Side-chain substitutions in a minibinder against a Nocardiaceae cold shock domain-containing protein

An exposed β-strand poses a twofold chemical problem. Its backbone offers hydrogen bonds to almost any strand that can lie alongside it, but a partner must also accommodate the hydrophobic, polar and charged side chains around it. That was the situation on this target, a cold shock domain-containing protein from Nocardiaceae, paired here with a 69-residue minibinder. All structures and binding outcomes described here were computed rather than measured.

Target sequence: MTVGVVRSWYGEEGWGVIDSAETPGGCWVHFSHLWAGAMPKAAPGQSLAVRTSGTRQLRVGETVDFDWEAVTQDGFAFRATDVRPDGEPPRWEIVESTGGYASFVDINFDESQ

Starting binder: NEEIYKIYIFVDKKGNIVYLDVQVERRDEKGTPIGWEEIIIFPIEESLEEKLKELKKKKNPKIFVLKYL

Modelled complex:
């Protein structure tokens, strides 16, 4: 487990860089790495859709705990695998599921809630 | 007035789509942003190409392909 500081965040593309002494040159991070260990996953044979309010993003200058690997990504020698900003993980709610109980709600991408 | 859609397509090393992550900015009836939602979709036996076709037809989303697996 490593502690780092967010150097940059490119919110439209959803990626950025974390600085730490253990990742010289910077560690590449994508929004999908934020709370990756807490993200719901479909079981084998299950179709699943989940929803939360807000988006996963970092702020420049904030401190994070993170896990990383030495894999080249976009010119960086390190890539994050799970990043935990201060605060709580997103609260995910299931909005569609098959292979278990029937889903009562279709995904609606066009309408306000 | 239009809601903003971003679709992130996550692929494995073979190029198979493993899930979608859809981000949408919700707006009220006056067009004022309410906030963002993130929707993650894990299909099992359905082609994600069909799901993407449906999503592209409803809105003109920004699409990102991600090869982190």
């Amino acid at each position: 487990m490593t502690v780092g500081v967010v150097r940059s965040w490119y919110g439209e593309e959803g990626w950025g860089v974390i600085d730490s002494a253990e990742t010289p040159g910077g560690c590449w991070v994508h929004f999908s790495h934020l709370w990756a260990g807490a993200m719901p996953k479909a079981a084998p044979g299950q179709s699943l859709a989940v929803r939360t309010s807000g988006t996963r993003q970092l702020r420049v200058g904030e401190t994070v705990d993170f896990d990383w690997e030495a894999v080249t990504q976009d010119g960086f020698a390190f890539r994050a695998t799970d990043v935990r900003p201060d605060g709580e993980p997103p609260r995910w709610e299931i909005v569609e599921s098959t292979g278990g109980y029937a889903s009562f709600v279709d995904i609606n991408f066009d309408e306000s809630q | 007035n239009e809601e903003i859609y971003k679709i992130y397509i996550f692929v494995d090393k073979k190029g198979n789509i493993v899930y979608l992550d859809v981000q949408v900015e919700r707006r009220d009836e006056k067009g004022t942003p309410i906030g963002w939602e993130e929707i993650i979709i894990f299909p099992i036996e359905e082609s994600l190409e069909e799901k993407l076709k449906e999503l592209k037809k409803k809105k003109n989303p920004k699409i990102f392909v991600l090869k982190y697996l």

In the starting model, the binder's third strand paired with the target, as binder W36, E38, I40 and F42 made backbone hydrogen bonds to target G54, T52, V50 and L48, respectively. Alongside, binder Y8, F10 and D21 covered target H30, F31 and S32. Each design was made from the best one so far, the incumbent, and compared with it.

The first design, E38Y, was a poorer predicted binder than the start. Binder E38 had combined its backbone pairing to target T52 with a salt bridge to target R56. With tyrosine there, the binder could not be placed reliably. A bulky, neutral ring was probably a poor substitute for a carboxylate beside that arginine.

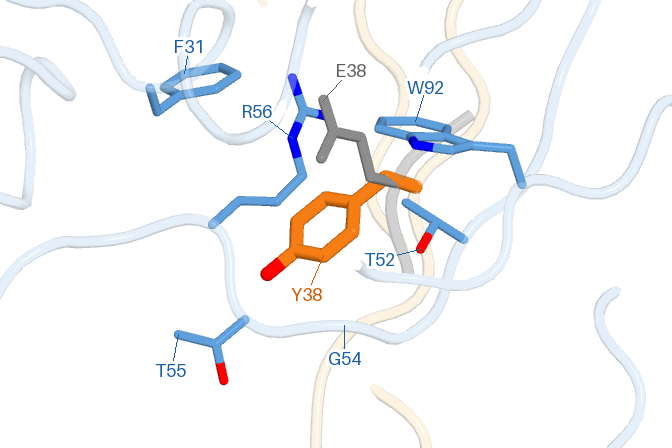
The E38Y site is shown with the old side chain in gray, the new one in orange and target residues, including T52, R56 and W92, in blue. Here and below, any dashes link polar atoms that lie close in one sampled model; the discussion ignores those that don't recur across predictions.

S47E ranked better and became the incumbent. The binder's serine, in its helix, had made no consistent contact, whereas the glutamate hydrogen-bonded to the target's own S47. Its longer reach plausibly explained the gain, which came despite the nearby negative charge of target E96 and the loss of contacts from binder Y8 to target E12 and binder F64 to target E13.

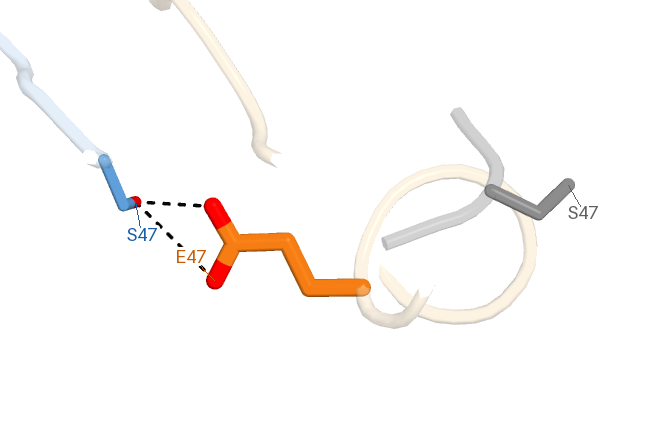
Binder substitution S47E is shown beside target S47, with the old binder superimposed on the new pose.

E38A+I40V was predicted to be severely damaging. Binder E38 had supplied a charge partner for target R56, and I40 a hydrophobic contact with target W92. Alanine removed the carboxylate, valine shortened the hydrophobic side chain, and no dependable model of the complex emerged. Either loss could have been responsible.

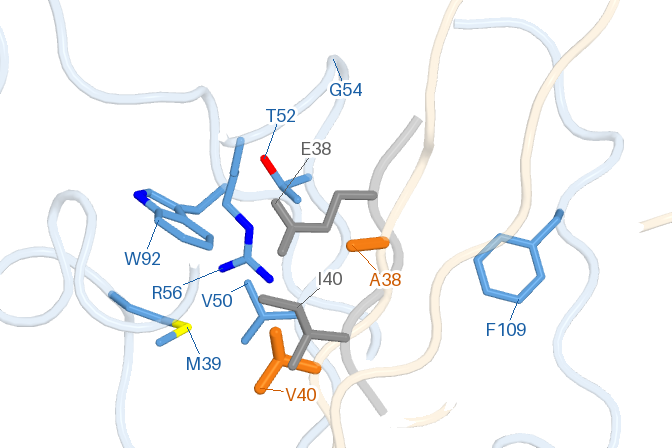
E38A+I40V is shown among target M39, V50, T52, R56 and W92.

Y19R+I44N gave a better predicted binder, and both substitutions were carried forward. Binder position 19, on the second strand, only grazed target S32 as either tyrosine or arginine. In the loop after the third strand, N44 kept the isoleucine's contacts with target G45, Q46 and S47 and added a hydrogen bond to the G45 backbone. Binder E47 meanwhile still touched target S47 but lost its hydrogen bond. An amide seemed well suited to this polar stretch, although its effect was not separated from that of R19.

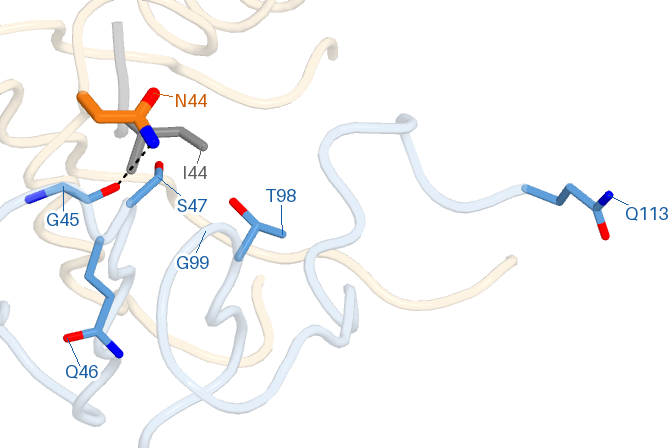
I44N is shown with target G45, Q46 and S47.

W36S+I40L was predicted to be beneficial, and the pair joined the incumbent. Binder S36 gave up the tryptophan's contact with target T55 but kept the backbone hydrogen bond to target G54. Binder L40 likewise preserved its strand pairing and nestled against target M39, V50 and W92, whereas I40 in the previous incumbent had packed only against W92. Binder Q23 also reached target F31, E38 bonded to the target R56 backbone, and E47 regained its hydrogen bond to target S47. Leucine may have fitted the hydrophobic patch better, but neither substitution was tried alone.

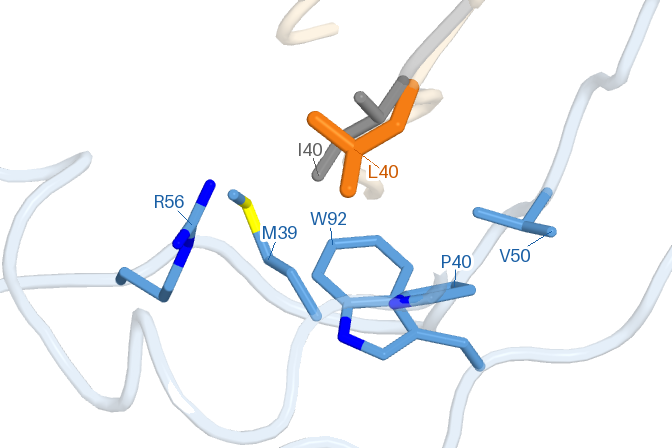
I40L is shown with target M39, V50 and W92.

F10S+E47S ranked far worse. Binder F10, on the first strand, had rested against target H30 and S32, while E47 had hydrogen-bonded to target S47 and T98. Neither serine held a lasting contact, and the salt bridge from binder D21 to target R56 disappeared too. Undoing the earlier gain at position 47 presumably contributed, leaving the cost of removing the ring uncertain.

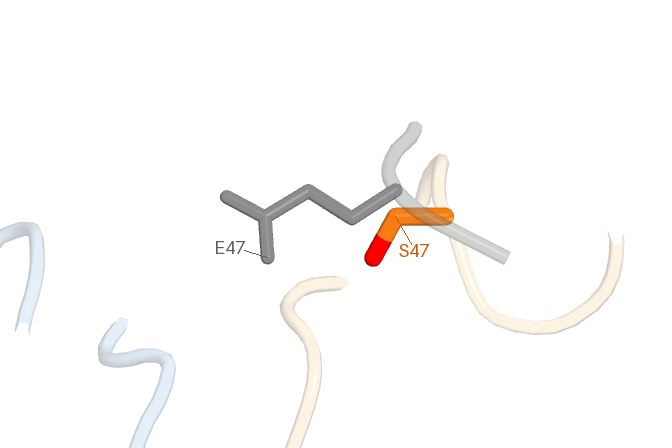
Binder substitution E47S is shown with the old binder superimposed on the new pose and no target residue near enough to draw.

E38D+N44D was expected to hurt badly. In the incumbent, binder E38 paired with the backbone of target T52 and G54, engaged both the backbone and the charge of R56, and lay against W92. D38 merely brushed target V50 and R51, D44 lost the asparagine's hold on target G45 and S47, and the binder shifted. Aspartate may have been too short at 38 despite keeping the charge, and at 44 it lacked the amide's hydrogen-bond donor.

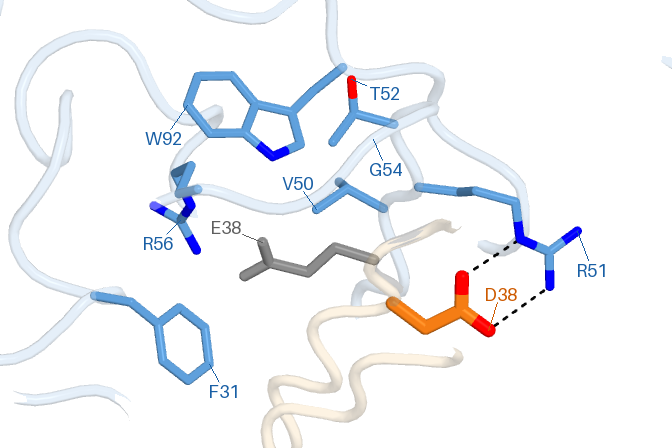
E38D is shown with target V50, R51, T52, G54, R56 and W92.

D21E+F42G produced a much poorer predicted binder. On the binder's second strand, E21 retained the aspartate's contact with target F31 and salt bridge to R56, and also reached S32. Binder G42, however, lost the phenylalanine's packing against target A42 and L48 along with its backbone pairing, and the pose moved. The contacts pointed toward the glycine, which has no side chain to bury and tends to loosen strands, without clearing E21.

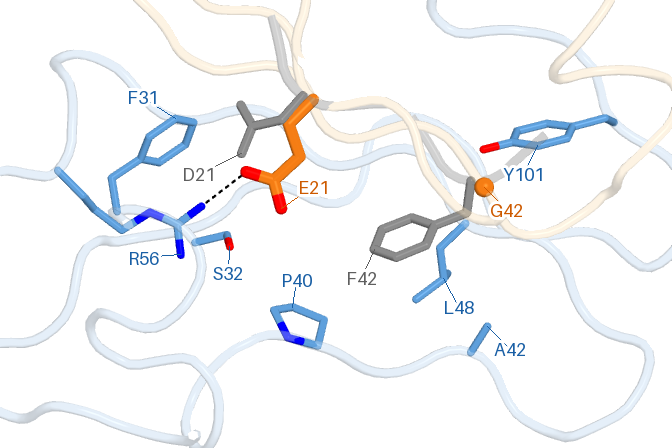
D21E+F42G is shown with target F31, S32, A42, L48 and R56.

F10W+D21Y was predicted to be strongly deleterious. Binder W10 touched target W28, H30 and H33, where phenylalanine had touched H30 and S32. Binder Y21 lay against target F31 and S32 but could not replace the salt bridge to R56. The binder moved, and its L40 no longer packed against target V50. The larger rings apparently found their contacts at the expense of the existing fit.

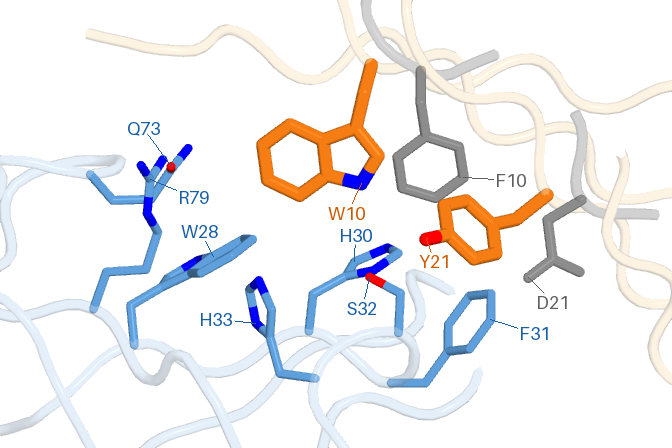
F10W+D21Y is shown with target W28, H30, F31, S32 and H33.

With Y8F+E38P, the design ranked far below the incumbent. Binder Y8 had leaned on target F31, and E38 had tied the paired strand to target R56, but the variant had no trustworthy pose to compare. Phenylalanine removed only a hydroxyl, whereas proline removed both a charge and the backbone NH used in strand pairing, making it the likelier cause.

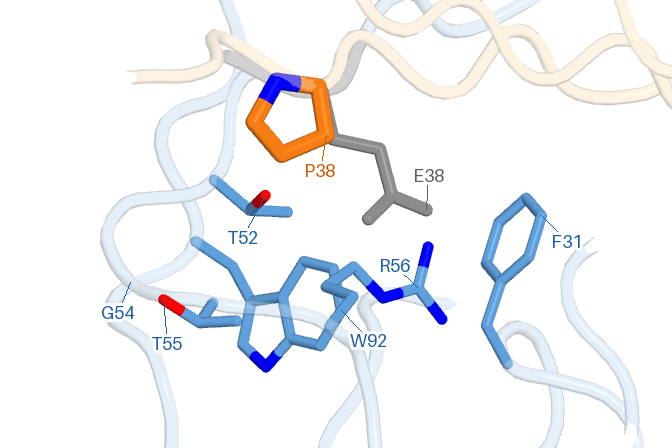
E38P is shown with target T52, G54, R56 and W92.

F10L+N44S was expected to hurt. Binder L10 only skimmed target S32, where the ring had covered H30 and S32. Binder S44 made just a glancing contact with target S47 and lacked the hydrogen bond to G45. At the binder's C terminus, L69 also came away from target W28 and H30. Both replacements kept the general character of the old side chain but may have been too small, and new contacts elsewhere, such as binder R19 with target M39, did not compensate.

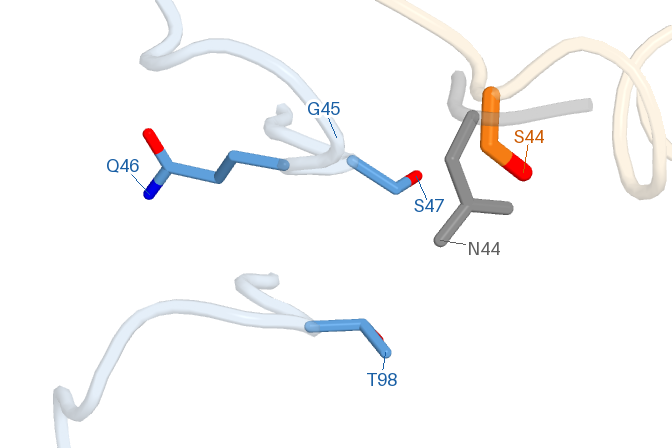
N44S is shown with target G45, Q46, S47 and T98.

F42L was predicted to be highly damaging. The binder's leucine kept both the backbone hydrogen bond and the packing with target L48, but no longer reached target A42. Nearby, binder N44 lost its bond to target G45. So large a penalty for so modest a change suggested that this position needed the reach or flat face of the ring, beyond hydrophobicity alone.

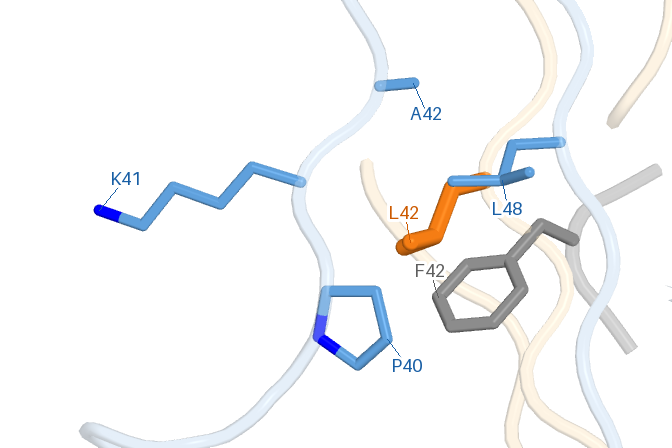
F42L is shown with target P40, K41, A42 and L48.

Y8D+R19V ranked much worse. Binder Y8 had packed against target F31, while R19 had only lightly touched target S32 and M39. The variant could not be positioned with confidence. Aspartate at 8 removed an aromatic contact and may have brought negative charge too near target E12 and E13, although a contribution from the valine could not be excluded.

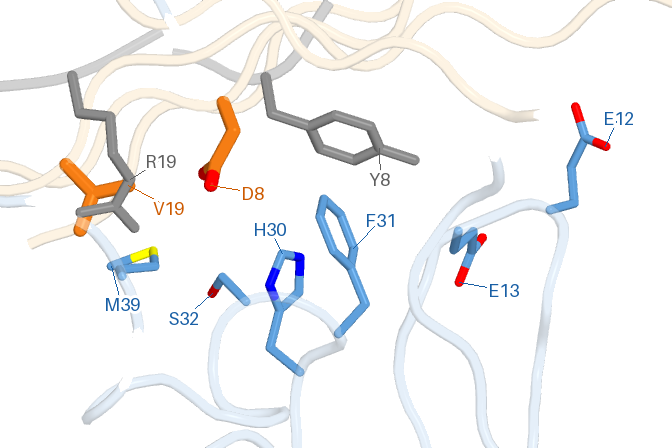
Y8D+R19V is shown on the earlier design's pose, with target E12, E13, F31, S32 and M39.

I4Y+S36P made a far poorer predicted binder. Binder I4 had no persistent contact with the target, S36 had paired with the backbone of target G54, and the variant yielded no convincing complex. Tryptophan and serine had both supported that pairing, so proline, with its constrained ring and missing NH, plausibly disrupted it. Tyrosine at 4 might also have disturbed the binder's own fold.

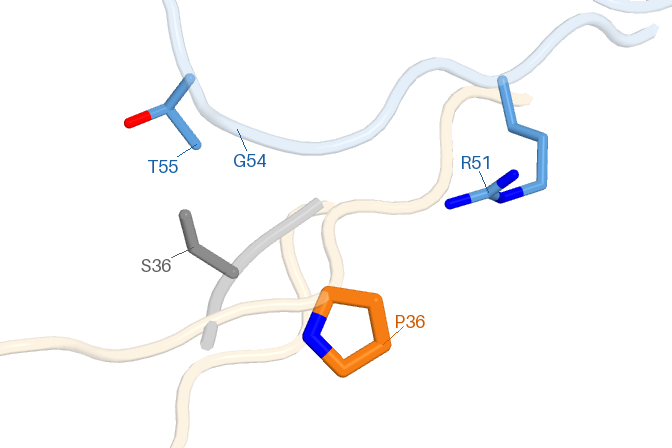
S36P is shown on the earlier design's pose, with target R51, G54 and T55.

For K6V, the prediction was strongly deleterious. Binder K6, on the first strand, had hydrogen-bonded to the backbone of target G11. Valine made no stable contact, and the binder changed position. The long lysine may have served as a tether to this target loop, a role that a short, nonpolar side chain could not fill.

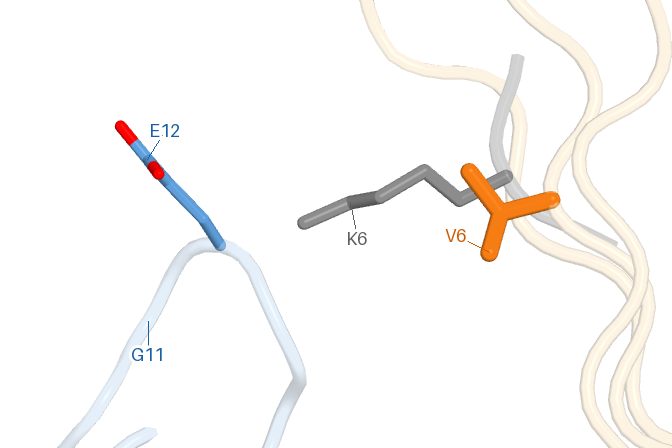
K6V is shown with target G11 and E12.

D21E+L40K ranked far worse than the incumbent. Binder D21 had engaged target F31 and R56, and L40 had sat against target M39, V50 and W92. No reliable pose was found for the variant. Since E21 had preserved the aspartate's contacts in an earlier design, suspicion fell mainly on placing a charged lysine in a hydrophobic patch, though neither substitution was isolated.

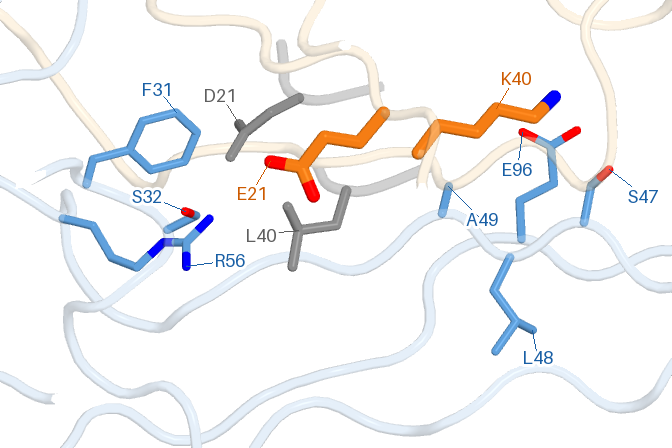
D21E+L40K is shown with target F31, S32, L48, A49 and R56.

The best design overall carried Y19R+W36S+I40L+I44N+S47E. It ranked far better than the start, and its interface was predicted with confidence.

Final binder: NEEIYKIYIFVDKKGNIVRLDVQVERRDEKGTPIGSEEILIFPNEEELEEKLKELKKKKNPKIFVLKYL

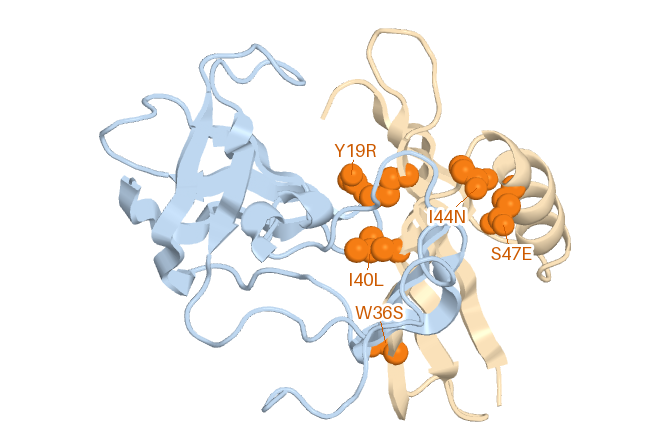
The whole final complex is shown with the target in pale blue, the binder in pale orange and the side chains that differ from the start as orange spheres.

Taken together, the predictions favored a binder strand whose positions 36, 38, 40 and 42 paired with the target backbone from G54 to L48. Serine sufficed at 36. The preferred side chains were glutamate at 38 to reach target R56, leucine at 40 against target M39, V50 and W92, and phenylalanine at 42 to span target A42 and L48. Beside that strand, the favored binder kept aromatic Y8 and F10 over target H30 to S32, with D21 as another acidic partner for target R56. Hydrogen bonds completed the rim, from binder K6 to target G11, N44 to target G45, and E47 to target S47 and T98.

The evidence was most direct for binder positions 6, 38, 42 and 47, each of which was changed alone, while the other preferences rested on paired substitutions and modelled contacts. The predictions argued against proline or glycine in the pairing strand, charge in place of the hydrophobic contacts at 8 and 40, loss of either acid facing target R56, and shorter side chains at 6, 38 or 42, even when the replacement looked conservative.